# Side-chain swaps in a nanobody against MlpB

The target was the MlpB protein from Flavobacteriaceae, possibly a single domain of it.

Target sequence: MSCNSNEKKEVVSQEISKKETLVVTPTKQVVSTSNFEIVENEKVCMVNDRYMTVKQIPIEADGTIYWGCCENCVKKLQENIAGVRNAKDPITGNEVDKANAVIVQNKENGVVFYFESKSSAEKFIASNS

Starting nanobody, numbered sequentially: QVQLQESGGGLVQPGGSLRLSCIASGRTSSIFEIGWFRQVPGKERTFVSGINLDFDSTYYVNSVKGRFTISRDRAKNTVYLQMNSLKPEDTAVYYCAAREKQSFFSYWGQGTQVTVSS

Computed backbone of the complex, before any changes:
Amino acid sequence: MSCNSNEKKEVVSQEISKKETLVVTPTKQVVSTSNFEIVENEKVCMVNDRYMTVKQIPIEADGTIYWGCCENCVKKLQENIAGVRNAKDPITGNEVDKANAVIVQNKENGVVFYFESKSSAEKFIASNS
Amino acid sequence: QVQLQESGGGLVQPGGSLRLSCIASGRTSSIFEIGWFRQVPGKERTFVSGINLDFDSTYYVNSVKGRFTISRDRAKNTVYLQMNSLKPEDTAVYYCAAREKQSFFSYWGQGTQVTVSS
């Protein structure tokens, strides 16, 4: 049995009538064209690589804090920290420890990507806007 | 390297049910998640549901929660989307998609049409 991940994906009224363009005047830019945003590390399941909207379960390994979404994810981290802790920055190609990463989510589906710096994360967001 | 083949689409009345299947073949050991997207003509594909193949955690967009269930059969390399209480707004081409760890969804099936109409 796996973690139940759908409880808090999109709560309350997620539907706001934006993109309400009455007139064809381009004086107002569409601010939120990007589906990607930087998120808090503690709200990411680092086993499933998904943004979970709520604070996750902390797991300490080698003096570093990782986050998991349920007991099975915590056990997976504890049993194989070397296989779970690392990611590759999609911009630089460098390896990064998930605990120290700047994390960006795709707001449509919650999939996250890990970056070695804020600069790298911002380049990613700009490239995918 | 990875091939996805959907089946199970069709025409159904409102309130009806369909079960979509997605069979994965090829170099499937690298796949981290399989999911379903749908596309209405003139609009972009949108995410519907996904299942993580390592942990069986499932994800749904709000509009299908409680009506759609994603599951898989490990022995058959097949992911299912059970669609219940279907509505006309569910009419779309449904695509199976797969992604590797830390990547966008990059493998796509050819799609299967679901039409909900009285």

All structures and binding effects described here were predicted by computation, not measured.

## CDR3 and the target's N48 loop

In step 1, the binder swap S103Y was expected to hurt. The CDR3 serine had only grazed target F113, and with tyrosine the nanobody could not be placed reliably. The ring may have lacked room in this setting. The starting design remained the parent.

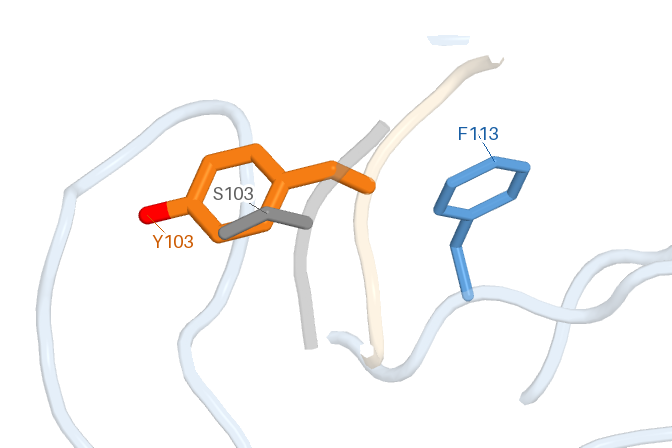
Binder swap S103Y near target F113, with the old side chain in gray, the new one in orange and the target in blue. These views use one predicted model apiece and draw its polar contacts as dashes; a bond that most other predictions lack is treated as absent in the text.

Step 2, S57G+S103G, was also expected to hurt. In CDR2, glycine gave up the serine's hydrogen bond to target N48, while position 103 stayed marginal. Binder T58 gained a backbone hydrogen bond with target S5, but binder F47 stopped resting against target E108. The lost N48 bond or added loop flexibility could have been responsible.

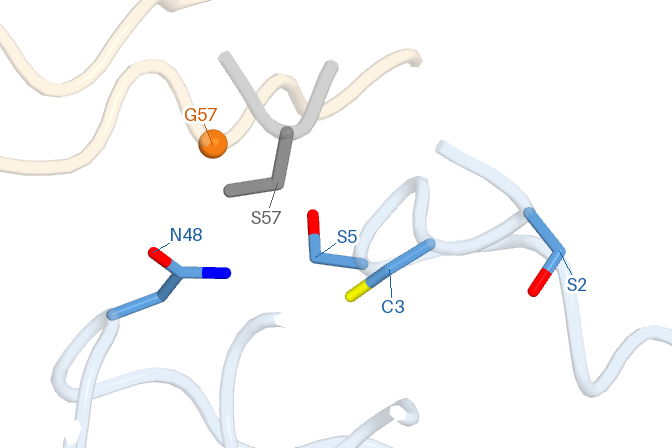
Binder swap S57G with target S2, C3, S5 and N48.

The CDR1 swap F32H, in step 3, was expected to help and was carried forward. Histidine lay against target N48, as phenylalanine had, and added a hydrogen bond to its backbone, suggesting that a polar ring suited this loop. Elsewhere, binder N52 gained a hydrogen bond to target N48, binder D54 a salt bridge with target K76, and binder F55 a contact with target N72.

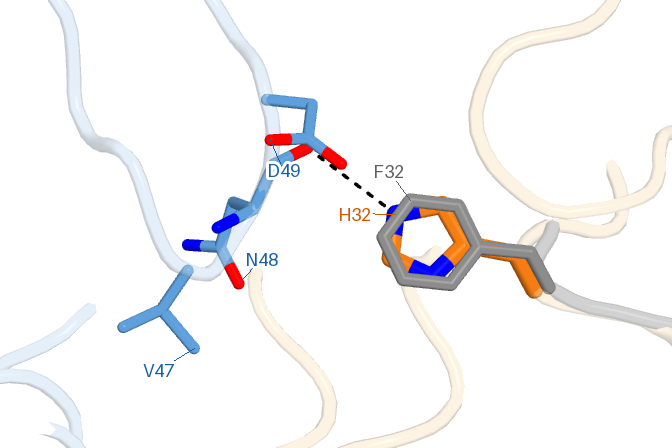
Binder swap F32H beside target V47, N48 and D49.

## CDR2 and CDR3 around target R50, A87 and F113

Step 4 introduced Y59F+Q102W, which was expected to help and gave the new parent. Binder F59 lost the tyrosine's hydrogen bond to target N48 but lay against N48 and R50. Binder Q102 had touched target A87 and bonded to the backbone of N86 and K88; tryptophan instead spread across target D49, A87, K88, K98 and Y114. Its broad ring plausibly buried more surface, although neither swap was tested alone. The pose shifted, bringing binder F104 to target N128 and costing binder H32 and N52 their bonds to N48.

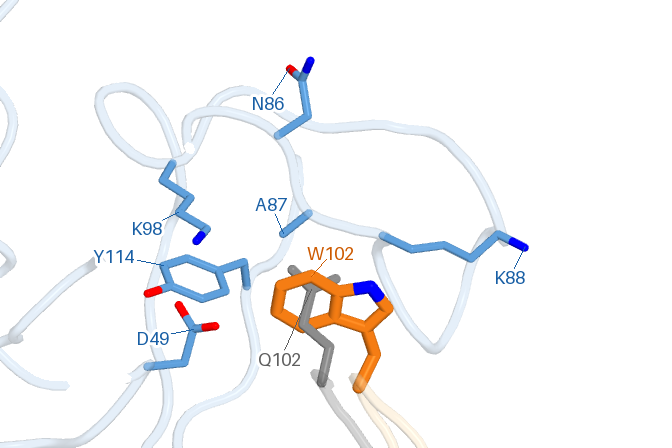
Binder swap Q102W among target D49, N86, A87, K88, K98 and Y114.

In step 5, F59Y+W102G was expected to hurt greatly. No dependable binding mode emerged. Because Y59 had been accommodated in earlier designs, removal of the tryptophan's packing surface was the likelier cause.

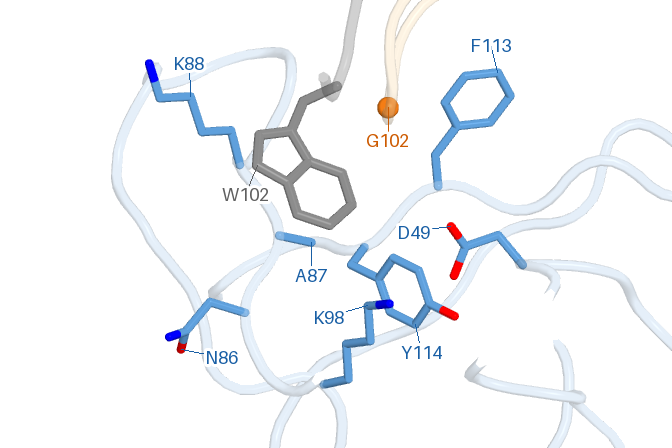
Binder swap W102G with target residues including D49, A87, K88, K98 and Y114.

Step 6 combined F55R+F59V and was likewise expected to hurt severely. Binder F55 had rested on target V47 and K76, and binder F59 on target N48 and R50; without these rings, the binder's position was uncertain. Arginine near K76 may have been repelled, and valine may have been too short to cover R50.

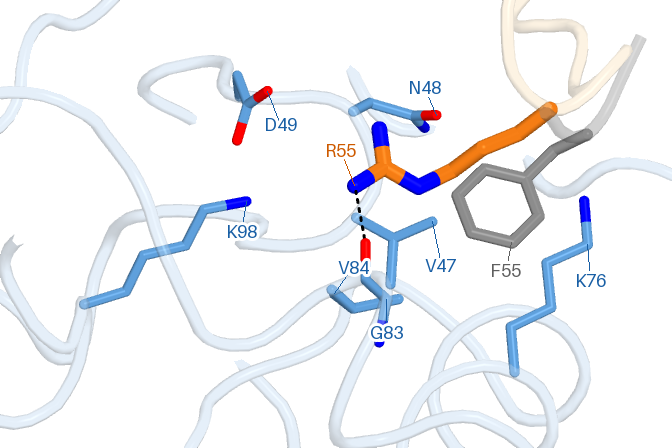
Binder swap F55R with target residues including V47, N48, D49 and K76.

The CDR3 pair R99Y+S103I, in step 7, was expected to hurt badly. Binder R99 had contacted target V111 while sitting near the similarly charged target R50, yet the variant without that charge had no trustworthy placement. The arginine may have been useful despite the repulsion, or branched isoleucine may have fitted poorly near target F113.

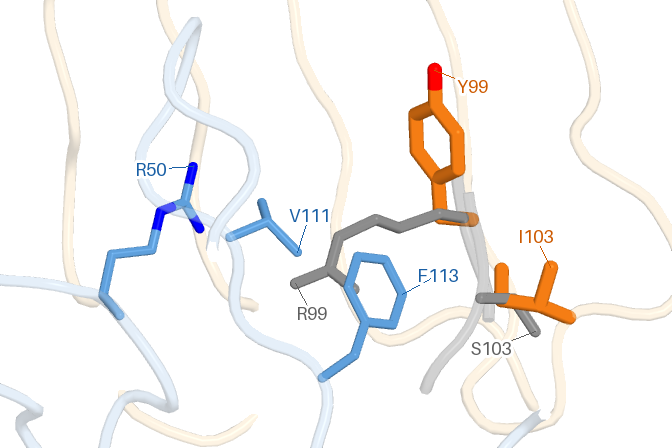
Binder swaps R99Y+S103I, laid onto the parent's pose, with target R50, V111 and F113.

At step 8, F59N+F104Y was expected to hurt substantially. In the parent, binder F104 had nestled against target F36, F113, F124 and N128, and binder F59 against target N48 and R50. Both swaps added polarity at packing positions, but no reliable complex was available to separate their effects.

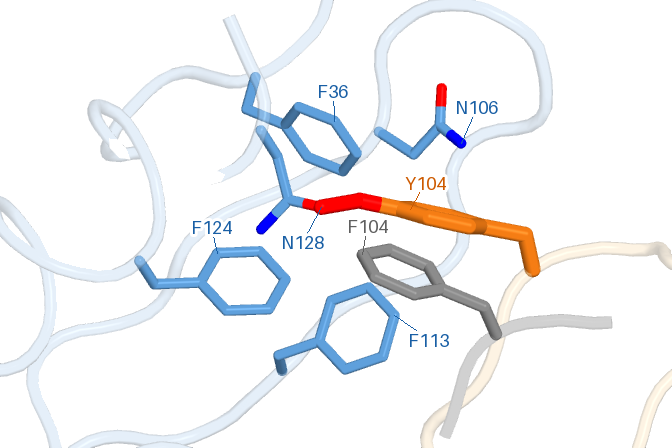
Binder swap F104Y with target F36, N106, F113, F124 and N128.

Step 9, S103Y+F104Y, was expected to help, and both swaps entered the parent. Binder Y103 reached target P90, whereas serine had merely brushed F113. Binder Y104 kept target F113 but exchanged F36, F124 and N128 for N106 and V111, hydrogen bonding to N106 and N109. A hydroxyl-bearing ring appeared to suit this mix of amides and hydrophobic groups. Each swap had featured in an unfavorable step, so their value probably depended on each other or on the surrounding sequence.

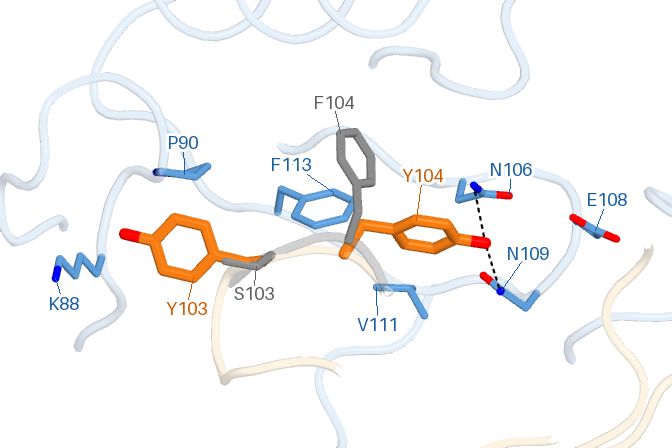
Binder swaps S103Y+F104Y, with the old binder laid onto the new pose, near target P90, N106, N109, V111 and F113.

## The target's N48 and N109 loops

In step 10, S57P+Y104W was expected to hurt greatly. Binder S57 had hydrogen bonded to target N4 and N48, whereas proline scarcely reached N48. Tryptophan still covered target N106, N109, V111 and F113, but without the tyrosine's hydrogen bonds. Lost polar contacts at either site, or proline's backbone constraint, could have explained the result.

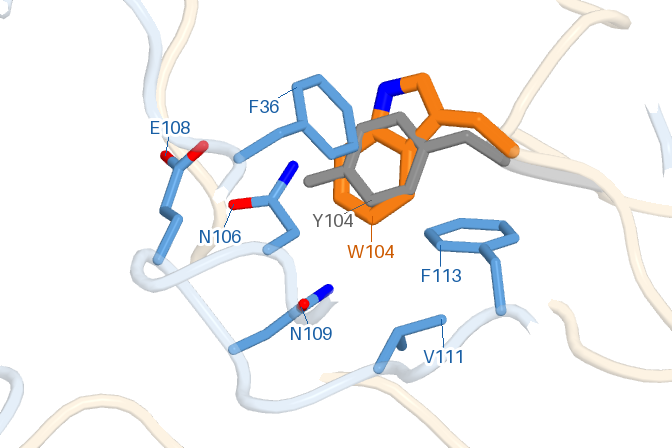
Binder swap Y104W with target residues including N106, N109, V111 and F113.

S57Q, in step 11, was expected to make little difference and was not retained. Glutamine kept a hydrogen bond to target N48, lost the one to N4 and leaned on target S2, while binder F55 picked up target M1. Either polar side chain seemed able to serve N48.

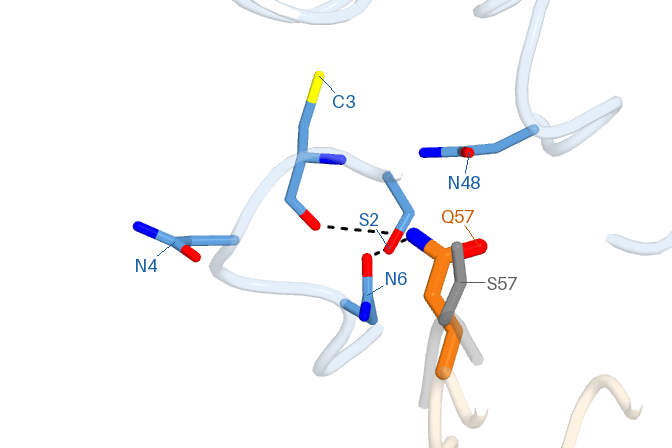
Binder swap S57Q with target S2, C3, N4, N6 and N48.

Step 12, N52D, was expected neither to help nor to hurt appreciably, leaving the parent unchanged. Both side chains at this CDR2 position only skimmed target N48, so the added charge presumably had little to act on.

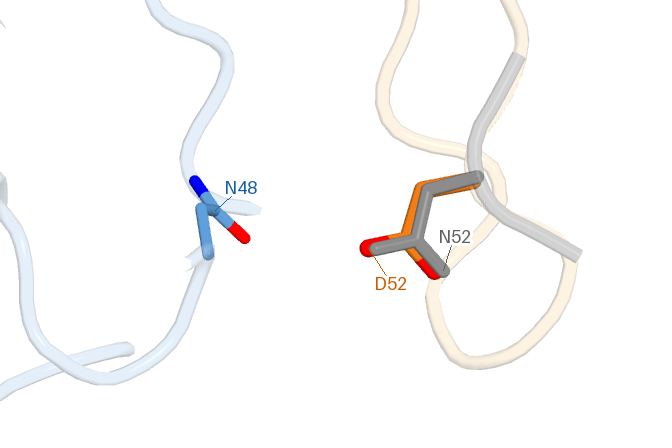
Binder swap N52D beside target N48.

## Aromatic and charged contacts across the CDRs

With F59D+F105D, step 13 was expected to hurt severely. The nanobody adopted a different pose, in which position 59 left target R50 for a salt bridge with K43, packing against V54 and K55, and a bond to the K55 backbone. Binder F105 had lightly touched target N109, and aspartate found no lasting partner. The new contacts apparently did not compensate for the original arrangement.

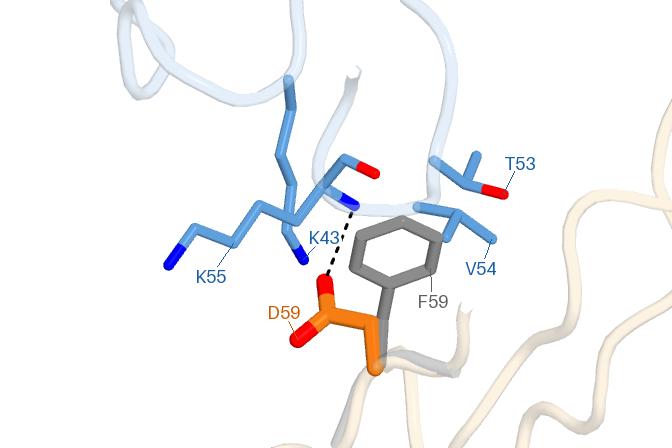
Binder swap F59D, with the old binder laid onto the new pose, near target K43, T53, V54 and K55.

In step 14, Y104R was expected to hurt. Arginine lay along target F113, F124 and N128 and hydrogen bonded to N128, giving up N106, N109 and V111. This single swap suggested that tyrosine's ring and hydroxyl matched the site better than a flexible, charged chain.

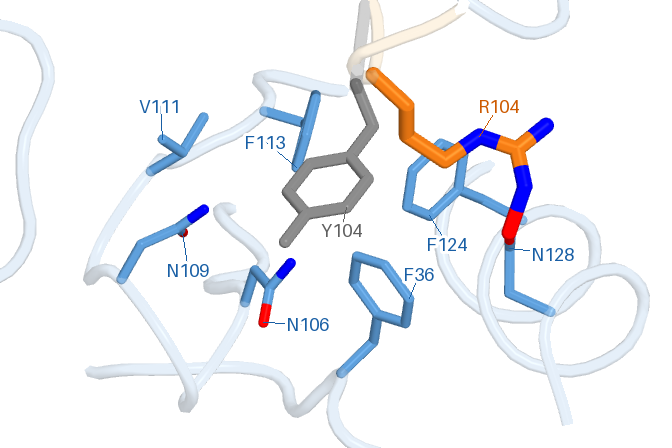
Binder swap Y104R with target residues including N106, N109, F113, F124 and N128.

Step 15 paired E33D+F55H, which was expected to hurt. The shorter acid in CDR1 lost the salt bridge to target R50, and histidine did not maintain the phenylalanine's contact with target V47. As the pose shifted, binder F59 met target N109, binder S57 lost its bond to target N48, and binder R99 left target R50 and V111. Reduced reach, reduced hydrophobicity or both may have mattered.

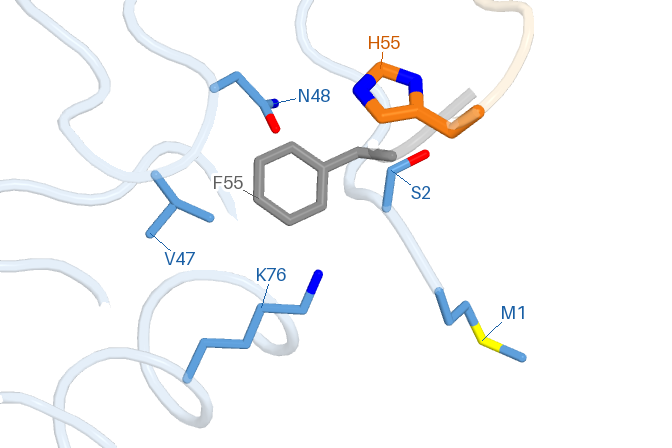
Binder swap F55H with target M1, S2, V47, N48 and K76.

In step 16, S57Q+W102V was expected to hurt greatly. Binder Q57 bonded to target N48 and touched C3. Valine kept target A87 and Y114 and made a backbone hydrogen bond to D49, but no longer reached K88 or K98. A shifted pose restored the bonds from binder H32 and N52 to target N48 while separating binder Y103 from target P90. Since S57Q alone had been neutral, the loss of tryptophan was the probable cause.

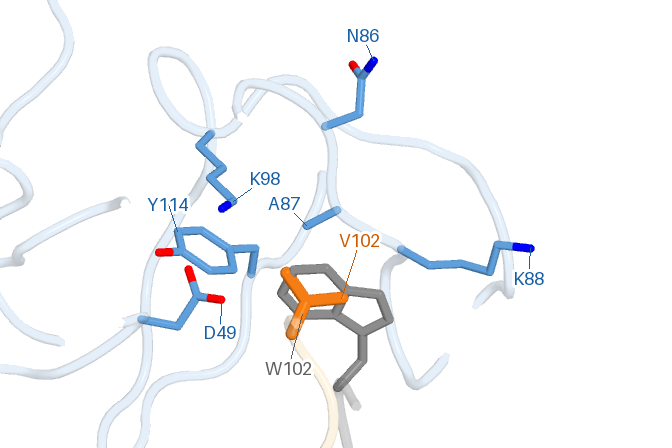
Binder swap W102V among target D49, N86, A87, K88, K98 and Y114.

## The whole interface

The best design came from step 9 and carried F32H+Y59F+Q102W+S103Y+F104Y. Together, these swaps were expected to help greatly relative to the start, and the interface was modelled with confidence.

Final nanobody: QVQLQESGGGLVQPGGSLRLSCIASGRTSSIHEIGWFRQVPGKERTFVSGINLDFDSTFYVNSVKGRFTISRDRAKNTVYLQMNSLKPEDTAVYYCAAREKWYYFSYWGQGTQVTVSS

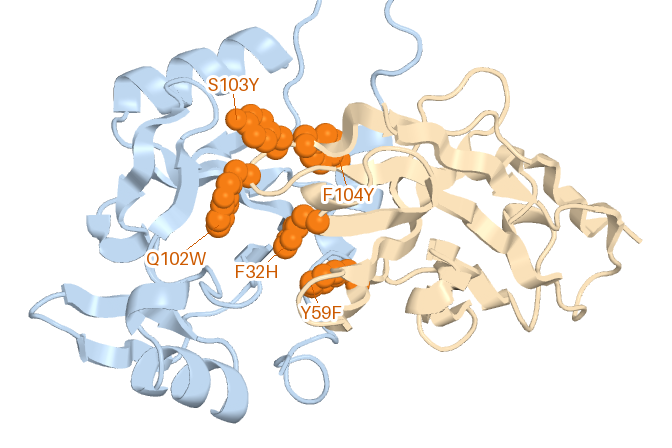
The final complex, with the target in pale blue, the binder in pale orange and side chains that differ from the start as orange spheres.

The predictions favored an aromatic CDR3: a broad tryptophan at 102 across target D49, A87, K88, K98 and Y114, and a tyrosine at 104 that both covered target V111 and F113 and bonded to N106 and N109. Tyrosine at 103, against target P90, was favored only in a design that had both. Histidine at 32 was favored early, although its contacts did not persist.

Around the target's V47 to R50 stretch, the preferred binder had phenylalanines at 55 and 59, a hydrogen-bonding serine or glutamine at 57, and a glutamate at 33 that reached R50. Binder R99 stayed on target V111. Framework residues, never varied, also contributed contacts: F47 with target E108 and N109, V61 with V12 and I16, and N62 with S13.

The predictions argued against shrinking binder position 102 or placing arginine at 104. On the weaker evidence of paired swaps, they also disfavored non-aromatic residues at 59, glycine or proline at 57, tryptophan at 104, and the replacements tried for E33, F55 and R99.